# Tuning a minibinder against an N-acetyltransferase domain

An arginine on a target loop was the most distinctive residue of this site: the starting binder met it with acidic side chains, an aromatic ring and a backbone hydrogen bond. The target was an N-acetyltransferase domain-containing protein from Gammaproteobacteria, and its partner was a 94-residue minibinder.

Target sequence: MAGLAPGPIDARRALTVIDAASAETAYDLHRQAMAPSAPGPWDETERRADFNQLLARVPSFLIEIDGAIAGYLQVLPRREVLHVVNIGLSATCRNRGHGTALMRWLQTQARSRDCGLHLKTYRGNRAALVFYQRCGFIESHRDARHRWLDWWP

Starting binder: MLLAAFTSRADERVATVEFTDPDGNRVVARFIRLDEDGRRFRLDISYNGGRPQRLRGRRVEDDRIEFYDGDRPVYYTEILRRGRDIDYFLYRLR

Modelled complex:
């Protein structure tokens, strides 16, 4: 299945590929998005190493809004789903409709590929759970640390 | 058909997940890494509280493990390493 491509999402929003020059910025966005709901202290060394491995393995993009870096997106195509590995917006860009617009665009991408969307969130991340459920995701199950959610066209 | 996904730590040799499959069965799947190199695995899978079926698994690609009944693959996983976390995506063939 073809992965996502960089470029415009709509008039205000675009994806650009994360490269060596932008990797530190991407990590800062990742920490900003994930650390508040992490189920323990944020071990900087471990988390940075983990993120660097993800950058090497997963198609990864910065989200630009009105020409400014506002977030990041990592999506891995699978057989039946686009697996949203990570999605996050900077604190200043949250709660302004951008997350909904991005998710609608992702749902269009999945629909065009005749596949679903699949993701997880930490069990304690209630804000994310509420957001995904508003977007039509349904929790399929949980593991020790995460809720797993699906969306199907 | 994707049955379930779950996350385990890379240093954990055993991961267990319980879920309801698309047919309504209660499934318990236990994944066991048998060697240090991550090439050989066992899947113990049970339905509705029944006796587990024990399937030998082999890594066939960097991100794919196949589980066999005799010489026929009947399940597989795709994997994503996230550093010390590993995401597993369990599929049923057929």
């Amino acid at each position: 299945m073809a992965g996502l491509a960089p470029g415009p999402i709509d008039a205000r929003r675009a994806l650009t590929v994360i490269d060596a020059a932008s990797a530190e910025t991407a990590y800062d966005l990742h920490r900003q998005a994930m650390a508040p709901s992490a189920p323990g202290p944020w071990d900087e060394t471990e988390r940075r190493a983990d993120f660097n491995q993800l950058l090497a393995r997963v198609p990864s993009f910065l989200i630009e809004i009105d020409g400014a870096i506002a977030g990041y997106l990592q999506v891995l195509p699978r057989r039946e789903v686009l697996h949203v590995v990570n999605i996050g917006l900077s604190a200043t860009c949250r709660n302004r409709g951008h997350g909904t617009a991005l998710m609608r665009w992702l749902q269009t991408q999945a629909r065009s590929r005749d596949c679903g969307l699949h993701l997880k969130t930490y069990r304690g991340n209630r804000a994310a759970l509420v957001f995904y459920q508003r977007c039509g995701f349904i929790e399929s199950h949980r593991d020790a640390r995460h809720r797993w959610l699906d969306w199907w066209p | 058909m994707l049955l379930a996904a779950f996350t385990s730590r890379a240093d954990e040799r055993v991961a267990t997940v319980e879920f309801t499959d698309p047919d309504g069965n209660r499934v318990v799947a236990r994944f066991i890494r048998l060697d240090e190199d991550g090439r050989r695995f066992r899947l113990d899978i049970s339905y509705n509280g029944g006796r587990p079926q024990r399937l030998r698994g082999r890594r066939v690609e960097d991100d794919r493990i196949e589980f066999y009944d005799g010489d026929r693959p009947v399940y597989y996983t795709e994997i994503l390493r996230r550093g010390r976390d590993i995401d597993y995506f369990l599929y049923r063939l057929r």

All structures and binding changes described here were predicted by computation, and none was observed experimentally. Each trial applied a pair of swaps to the reference, the best binder so far, which was initially the starting design.

## Trial 1: p.Glu12Gly and p.Arg84Glu

Combining p.Glu12Gly with p.Arg84Glu was predicted to be deleterious, and neither was kept. Binder loop residue Arg84 had formed a salt bridge with target Glu46, while binder Glu12 only grazed target Arg145. The variant could not be placed reliably. Charge repulsion from target Glu46 was a plausible cause, although glycine may also have loosened its own loop.

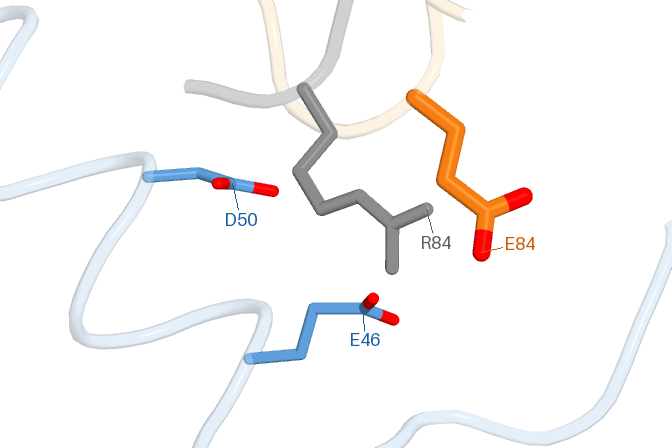
The p.Arg84Glu swap beside target Glu46 and Asp50, with the old side chain gray, the new one orange and target residues blue. These views use one predicted model apiece and draw its polar contacts as dashes; the description keeps to bonds found in a majority of the models.

## Trial 2: p.Phe6Asp and p.Glu78Met

With p.Phe6Asp and p.Glu78Met, the modelled interaction got much weaker, so the reference stood. Glu78, on binder strand 7, had lain against target Arg78 in a salt bridge, which methionine cannot form. Phe6, on binder strand 1, had brushed target Asp143 and Trp148, so aspartate there may have brought like charges together. No dependable complex emerged to distinguish these explanations.

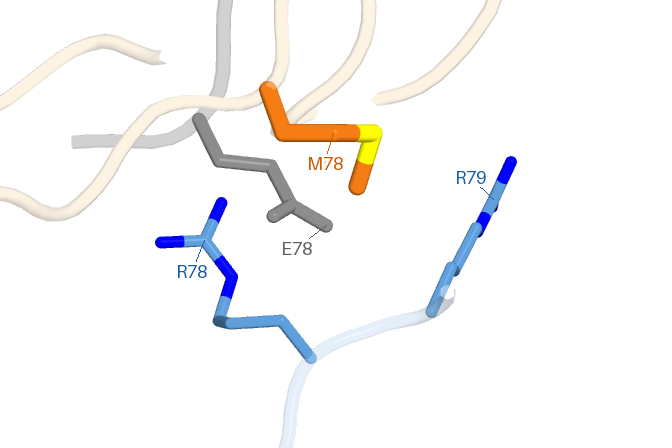
The p.Glu78Met swap with target Arg78 and Arg79.

## Trial 3: p.Tyr76Lys and p.Arg84Leu

The swaps p.Tyr76Lys and p.Arg84Leu were predicted to be harmful and were dropped. Binder Tyr76 had hydrogen-bonded to target Arg79, which could repel a lysine. Leucine at binder position 84 could not maintain the salt bridge to target Glu46. Either change might explain why the binder's placement became uncertain.

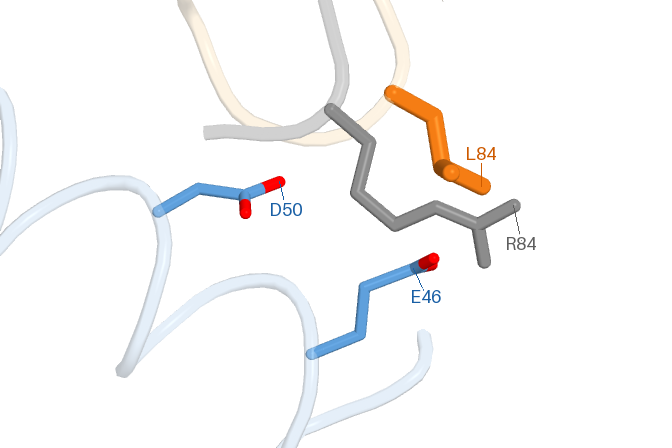
The p.Arg84Leu swap with target Glu46 and Asp50.

## Trial 4: p.Glu36Arg and p.Leu80His

A strongly deleterious effect was predicted for p.Glu36Arg with p.Leu80His, leaving the reference unchanged. Binder loop residue Glu36 had no consistent target partner, but Leu80 on strand 7 had nestled against target Leu54, Val58, Leu76 and Val85. A polar histidine probably suited this hydrophobic patch poorly, though the variant gave no trustworthy arrangement to inspect.

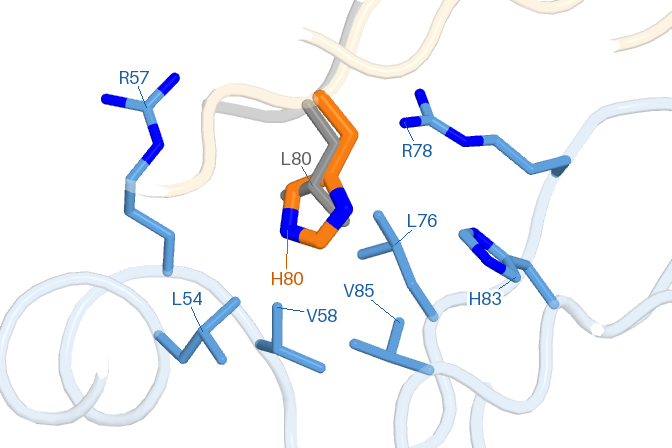
The p.Leu80His swap among target Leu54, Arg57, Val58, Leu76, Arg78, His83 and Val85.

## Trial 5: p.Ile79Ser and p.Phe89Met

With p.Ile79Ser and p.Phe89Met, the modelled interaction got stronger, and both entered the reference. Binder Ser79 preserved the backbone hydrogen bond to target Arg78. On binder strand 8, Met89 rested against target Arg78 and His118 as phenylalanine had, but gave up target His83.

Elsewhere, binder Asp85 gained a salt bridge to target Arg145, and binder Arg82 and Asp87 settled against target Lys120. Binder Ala5 lost its backbone hydrogen bond to target His141, and binder Thr7 lost its hydrogen bond to target Lys120 and its packing with His146. The interface seemed to shift toward strands 7 and 8, an effect attributable to neither swap alone.

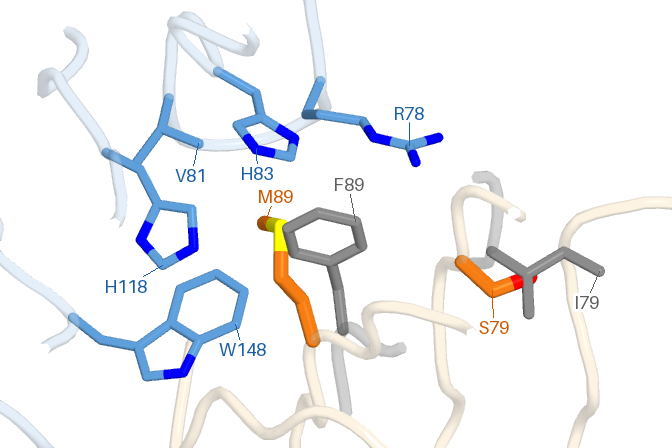
The p.Phe89Met and p.Ile79Ser swaps with target Arg78, Val81, His83, His118 and Trp148.

## Trial 6: p.Phe6His and p.Asp85Trp

Pairing p.Phe6His with p.Asp85Trp was predicted to be very harmful, and both were discarded. Bulky, uncharged tryptophan could not reproduce the salt bridge from binder Asp85 to target Arg145. Binder Phe6 had only skimmed target His141, Asp143 and Trp148, but might have supported the binder's own fold. The new contacts could not be established.

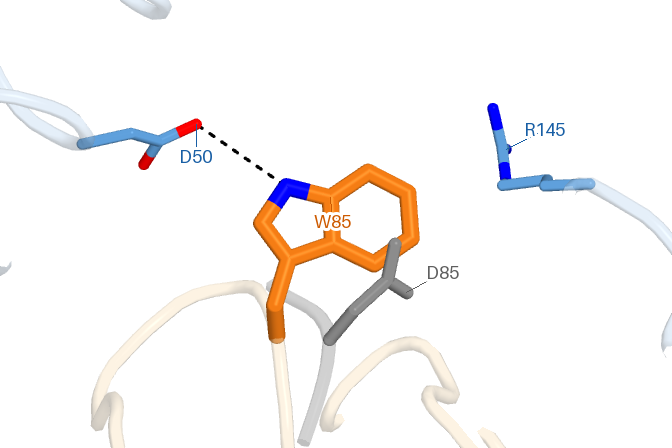
The p.Asp85Trp swap with target Asp50 and Arg145.

## Trial 7: p.Phe6Arg and p.Asp87Tyr

The modelled interaction became far weaker after p.Phe6Arg and p.Asp87Tyr, so the reference stayed. Binder Asp87 had fitted against target Lys120 and Trp148, pairing its charge with the lysine. Tyrosine removed that charge and added bulk, while arginine put a positive charge at the lightly engaged binder position 6. Either could have left the binder without a well-defined placement.

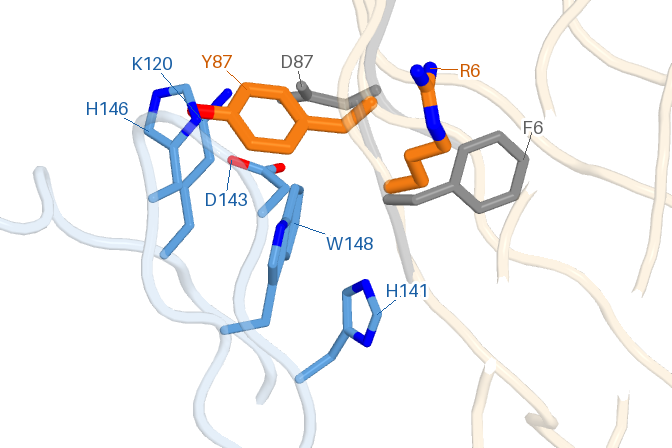
The p.Asp87Tyr and p.Phe6Arg swaps, laid onto the earlier design's pose, with target Lys120, His141, Asp143, His146 and Trp148.

## Trial 8: p.Val17Asp and p.Glu78Tyr

Together, p.Val17Asp and p.Glu78Tyr were predicted to be deleterious and were not retained. On binder strand 2, Asp17 turned a faint contact with target His141 into a hydrogen bond, and binder Ala5 and Phe19 also engaged that histidine. Binder Tyr78 lay against target Arg78 and Arg79, where glutamate had met only Arg78.

However, packing was lost between binder Arg82 and target Lys120, and between binder Met89 and target Arg78. Those losses, or the removal of an acid beside the target's arginines, may have outweighed the new contacts.

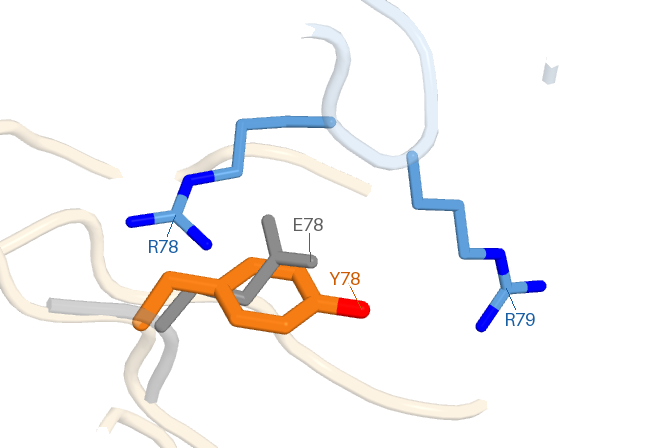
The p.Glu78Tyr swap with target Arg78 and Arg79.

## Trial 9: p.Leu80Tyr and p.Arg82Asn

The prediction for p.Leu80Tyr with p.Arg82Asn was strongly deleterious, and neither was adopted. Binder Leu80 had sat against target Leu54, Val58 and Val85, where tyrosine may have been too large or polar. Binder Arg82 had reached target Leu54, Asn86 and Lys120, a difficult span for asparagine. With the variant's position unresolved, the cause remained uncertain.

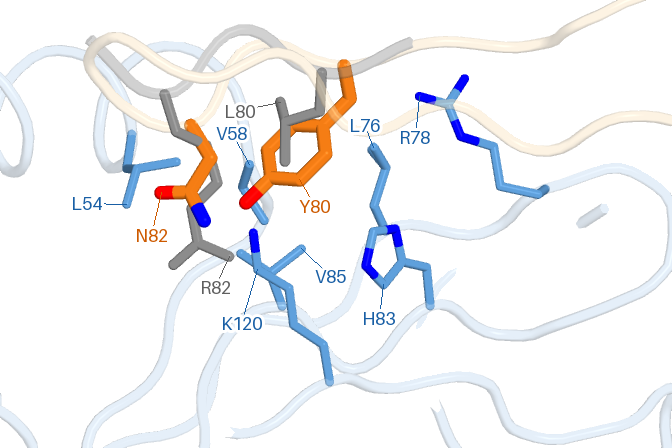
The p.Leu80Tyr and p.Arg82Asn swaps with target Leu54, Val58, Leu76, Arg78, His83, Val85 and Lys120.

## Trial 10: p.Asp62Glu and p.Pro73Glu

Combining p.Asp62Glu with p.Pro73Glu was predicted to be beneficial, and this variant became the reference. Binder loop residue 62 kept its salt bridge to target Arg57, perhaps more comfortably with glutamate's longer reach. On binder strand 7, Glu73 grazed target Arg79, whereas proline had lacked a steady partner. Better charge complementarity was possible, but such small contact changes did not clearly explain the gain.

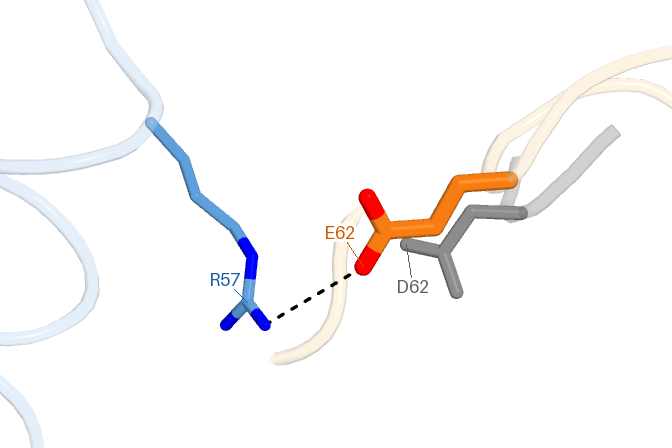
The p.Asp62Glu swap with target Arg57.

## Trial 11: p.Ala5His and p.Tyr91Arg

Introducing p.Ala5His and p.Tyr91Arg made the modelled interaction much weaker, and the reference held. Binder Ala5 had tucked against target Trp148, where histidine may not have had room. Binder Tyr91 had leaned on target Glu80. Although arginine could in principle pair with that acid, no convincing bound arrangement was found.

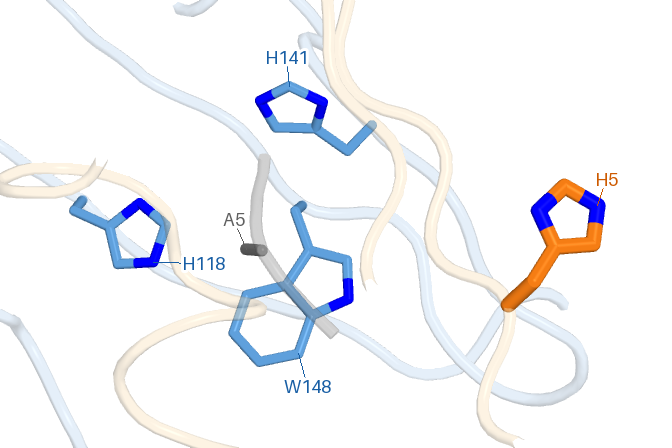
The p.Ala5His swap, laid onto the earlier design's pose, with target His118, His141 and Trp148.

## Trial 12: p.Leu3Phe and p.Ala4Leu

The neighboring swaps p.Leu3Phe and p.Ala4Leu were predicted to be harmful and were set aside. Binder Leu4 met target His141 more fully than alanine had, but binder position 3 lost its backbone hydrogen bond to that residue. Binder Leu2 and Thr7 gained hydrogen bonds to target Glu80 and Lys120, respectively, while binder Arg9 approached the similarly charged target Arg145. Strand 1 may have shifted unfavorably overall.

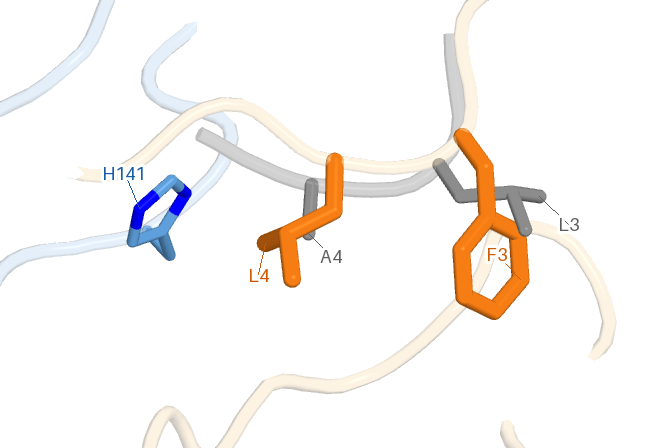
The p.Ala4Leu and p.Leu3Phe swaps with target His141.

## Trial 13: p.Ala4Val and p.Phe41Tyr

The swaps p.Ala4Val and p.Phe41Tyr were predicted to be helpful and were carried forward. Binder Val4 made fuller contact with target His141, and binder Leu2 gained packing against target Trp152. Position 41, on binder strand 4, had no steady target contact before or after. Valine's preference for strands may have contributed, but an indirect effect of the tyrosine could not be excluded.

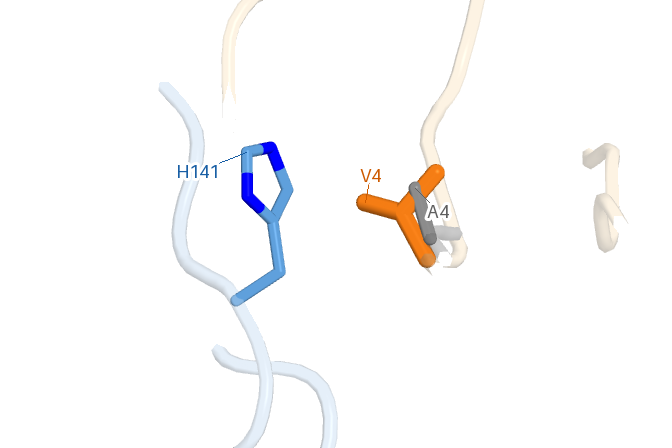
The p.Ala4Val swap with target His141.

## Trial 14: p.Leu34Thr and p.Arg82Gln

Together, p.Leu34Thr and p.Arg82Gln were predicted to be neutral, so the reference remained. Binder loop position 34 had no lasting target contact in either form. Binder Gln82 still lay against target Leu54, but lost both arginine's hydrogen bond to target Asn86 and its positive charge near target Lys120. The lost bond and the relieved repulsion may have cancelled out.

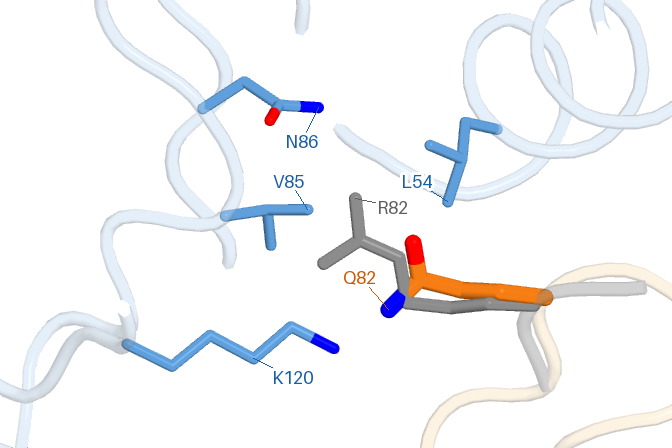
The p.Arg82Gln swap with target Leu54, Val85, Asn86 and Lys120.

## Trial 15: p.Arg82Gln and p.Leu93Arg

Pairing p.Arg82Gln with p.Leu93Arg was predicted to be harmless but brought no gain, and neither was kept. Binder Gln82 again retained only the contact with target Leu54. Binder Arg93 placed a like charge near target Arg79, which leucine had merely brushed. Its loop location may have made that charge easier to accommodate.

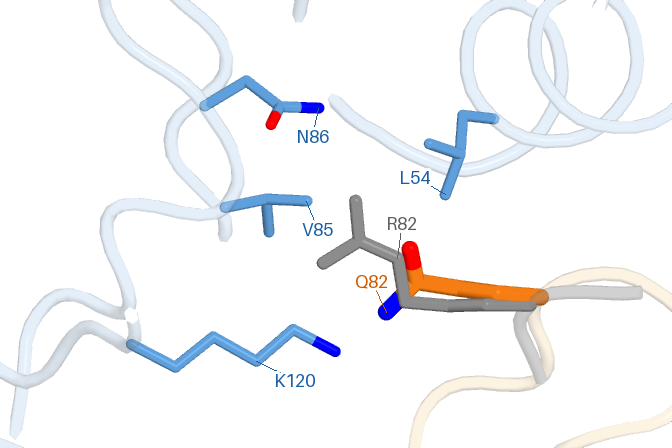
The p.Arg82Gln swap beside target Leu54, Val85, Asn86 and Lys120.

## Trial 16: p.Ser79Thr and p.Arg84Gln

With p.Ser79Thr and p.Arg84Gln, the modelled interaction got far weaker, and both were dropped. Binder Thr79 kept the backbone hydrogen bond to target Arg78. Binder Gln84 made only glancing contact with target Glu46 in place of the salt bridge, and binder Arg82 lost its packing against target Leu54. The missing charge pair was a likely contributor, consistent with trials 1 and 3, though threonine may have added to the cost.

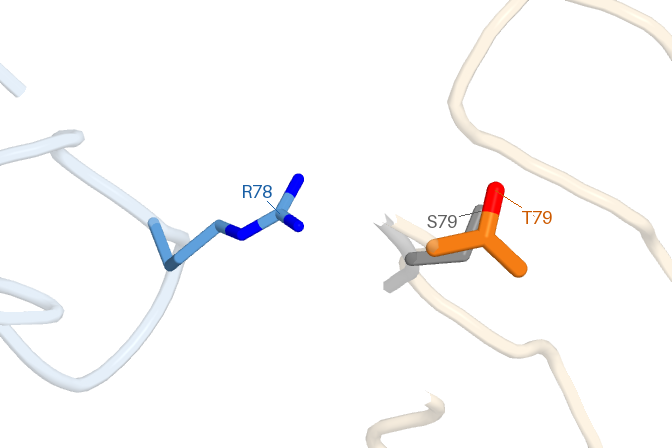
The p.Ser79Thr swap with target Arg78.

## Trial 17: p.Leu80Phe and p.Arg81Met

A very harmful effect was predicted for p.Leu80Phe with p.Arg81Met, and the reference was retained. Binder Arg81 had made only marginal contact with target Leu54 and Arg57, whereas binder Leu80 had occupied the hydrophobic patch. The variant had no reliable placement. Because phenylalanine is nonpolar, ring shape or size offered a better common explanation than polarity for the results at position 80.

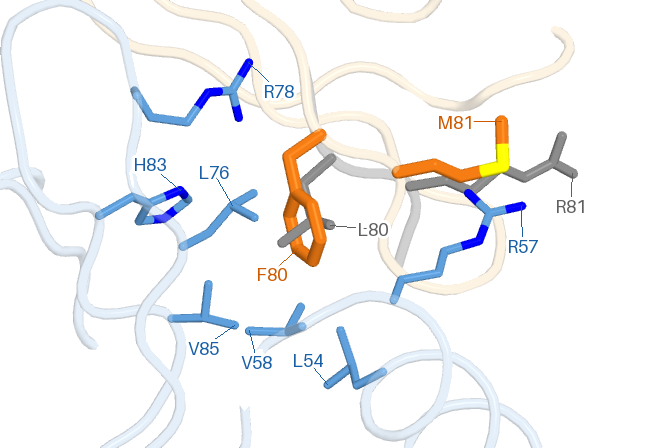
The p.Leu80Phe and p.Arg81Met swaps among target Leu54, Arg57, Val58, Leu76, Arg78, His83 and Val85.

## The final design

The best design came from trial 13, and its modelled interaction was far stronger than that of the starting binder, with a confidently predicted interface. It carried p.Ala4Val, p.Phe41Tyr, p.Asp62Glu, p.Pro73Glu, p.Ile79Ser and p.Phe89Met.

Final binder: MLLVAFTSRADERVATVEFTDPDGNRVVARFIRLDEDGRRYRLDISYNGGRPQRLRGRRVEEDRIEFYDGDREVYYTESLRRGRDIDYMLYRLR

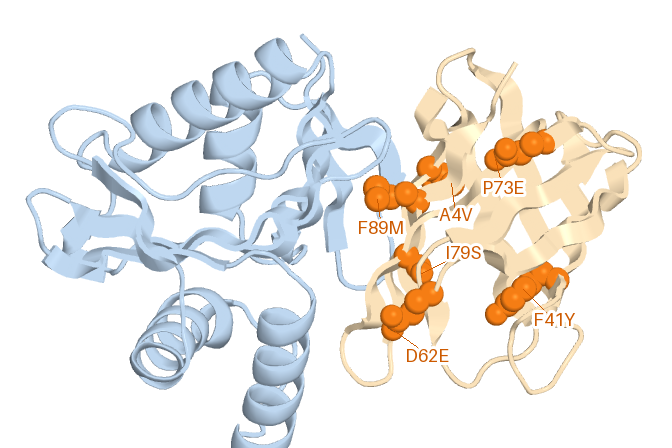
The whole final complex, with the target pale blue, the binder pale orange and side chains that differ from the start as orange spheres.

## What this target wants from a binder

Because swaps always came in pairs, preferences at single positions remained inferences. The predictions favored an aliphatic anchor, binder Leu80, against target Leu54, Val58 and Val85, supported by complementary charges. Binder Arg84 paired with target Glu46, while binder acids at 62, 63, 85 and 87 paired with target Arg57, Arg78, Arg145 and Lys120, respectively.

Around target Arg78, the favored binder offered Glu78, a backbone hydrogen bond from Ser79 and a flexible Met89, with its Tyr76 and Tyr91 against target Arg79 and Glu80. On binder strand 1, compact Val4 and Ala5 suited target His141 and Trp148. Binder position 82 accepted either arginine or glutamine.

The predictions argued against aromatic rings at binder position 80, bulk at position 5, and removing the charges at 78, 84, 85 or 87. They also favored leaving binder Phe6 alone: despite its slight contact with the target, every pair of swaps that replaced it was predicted to be strongly deleterious.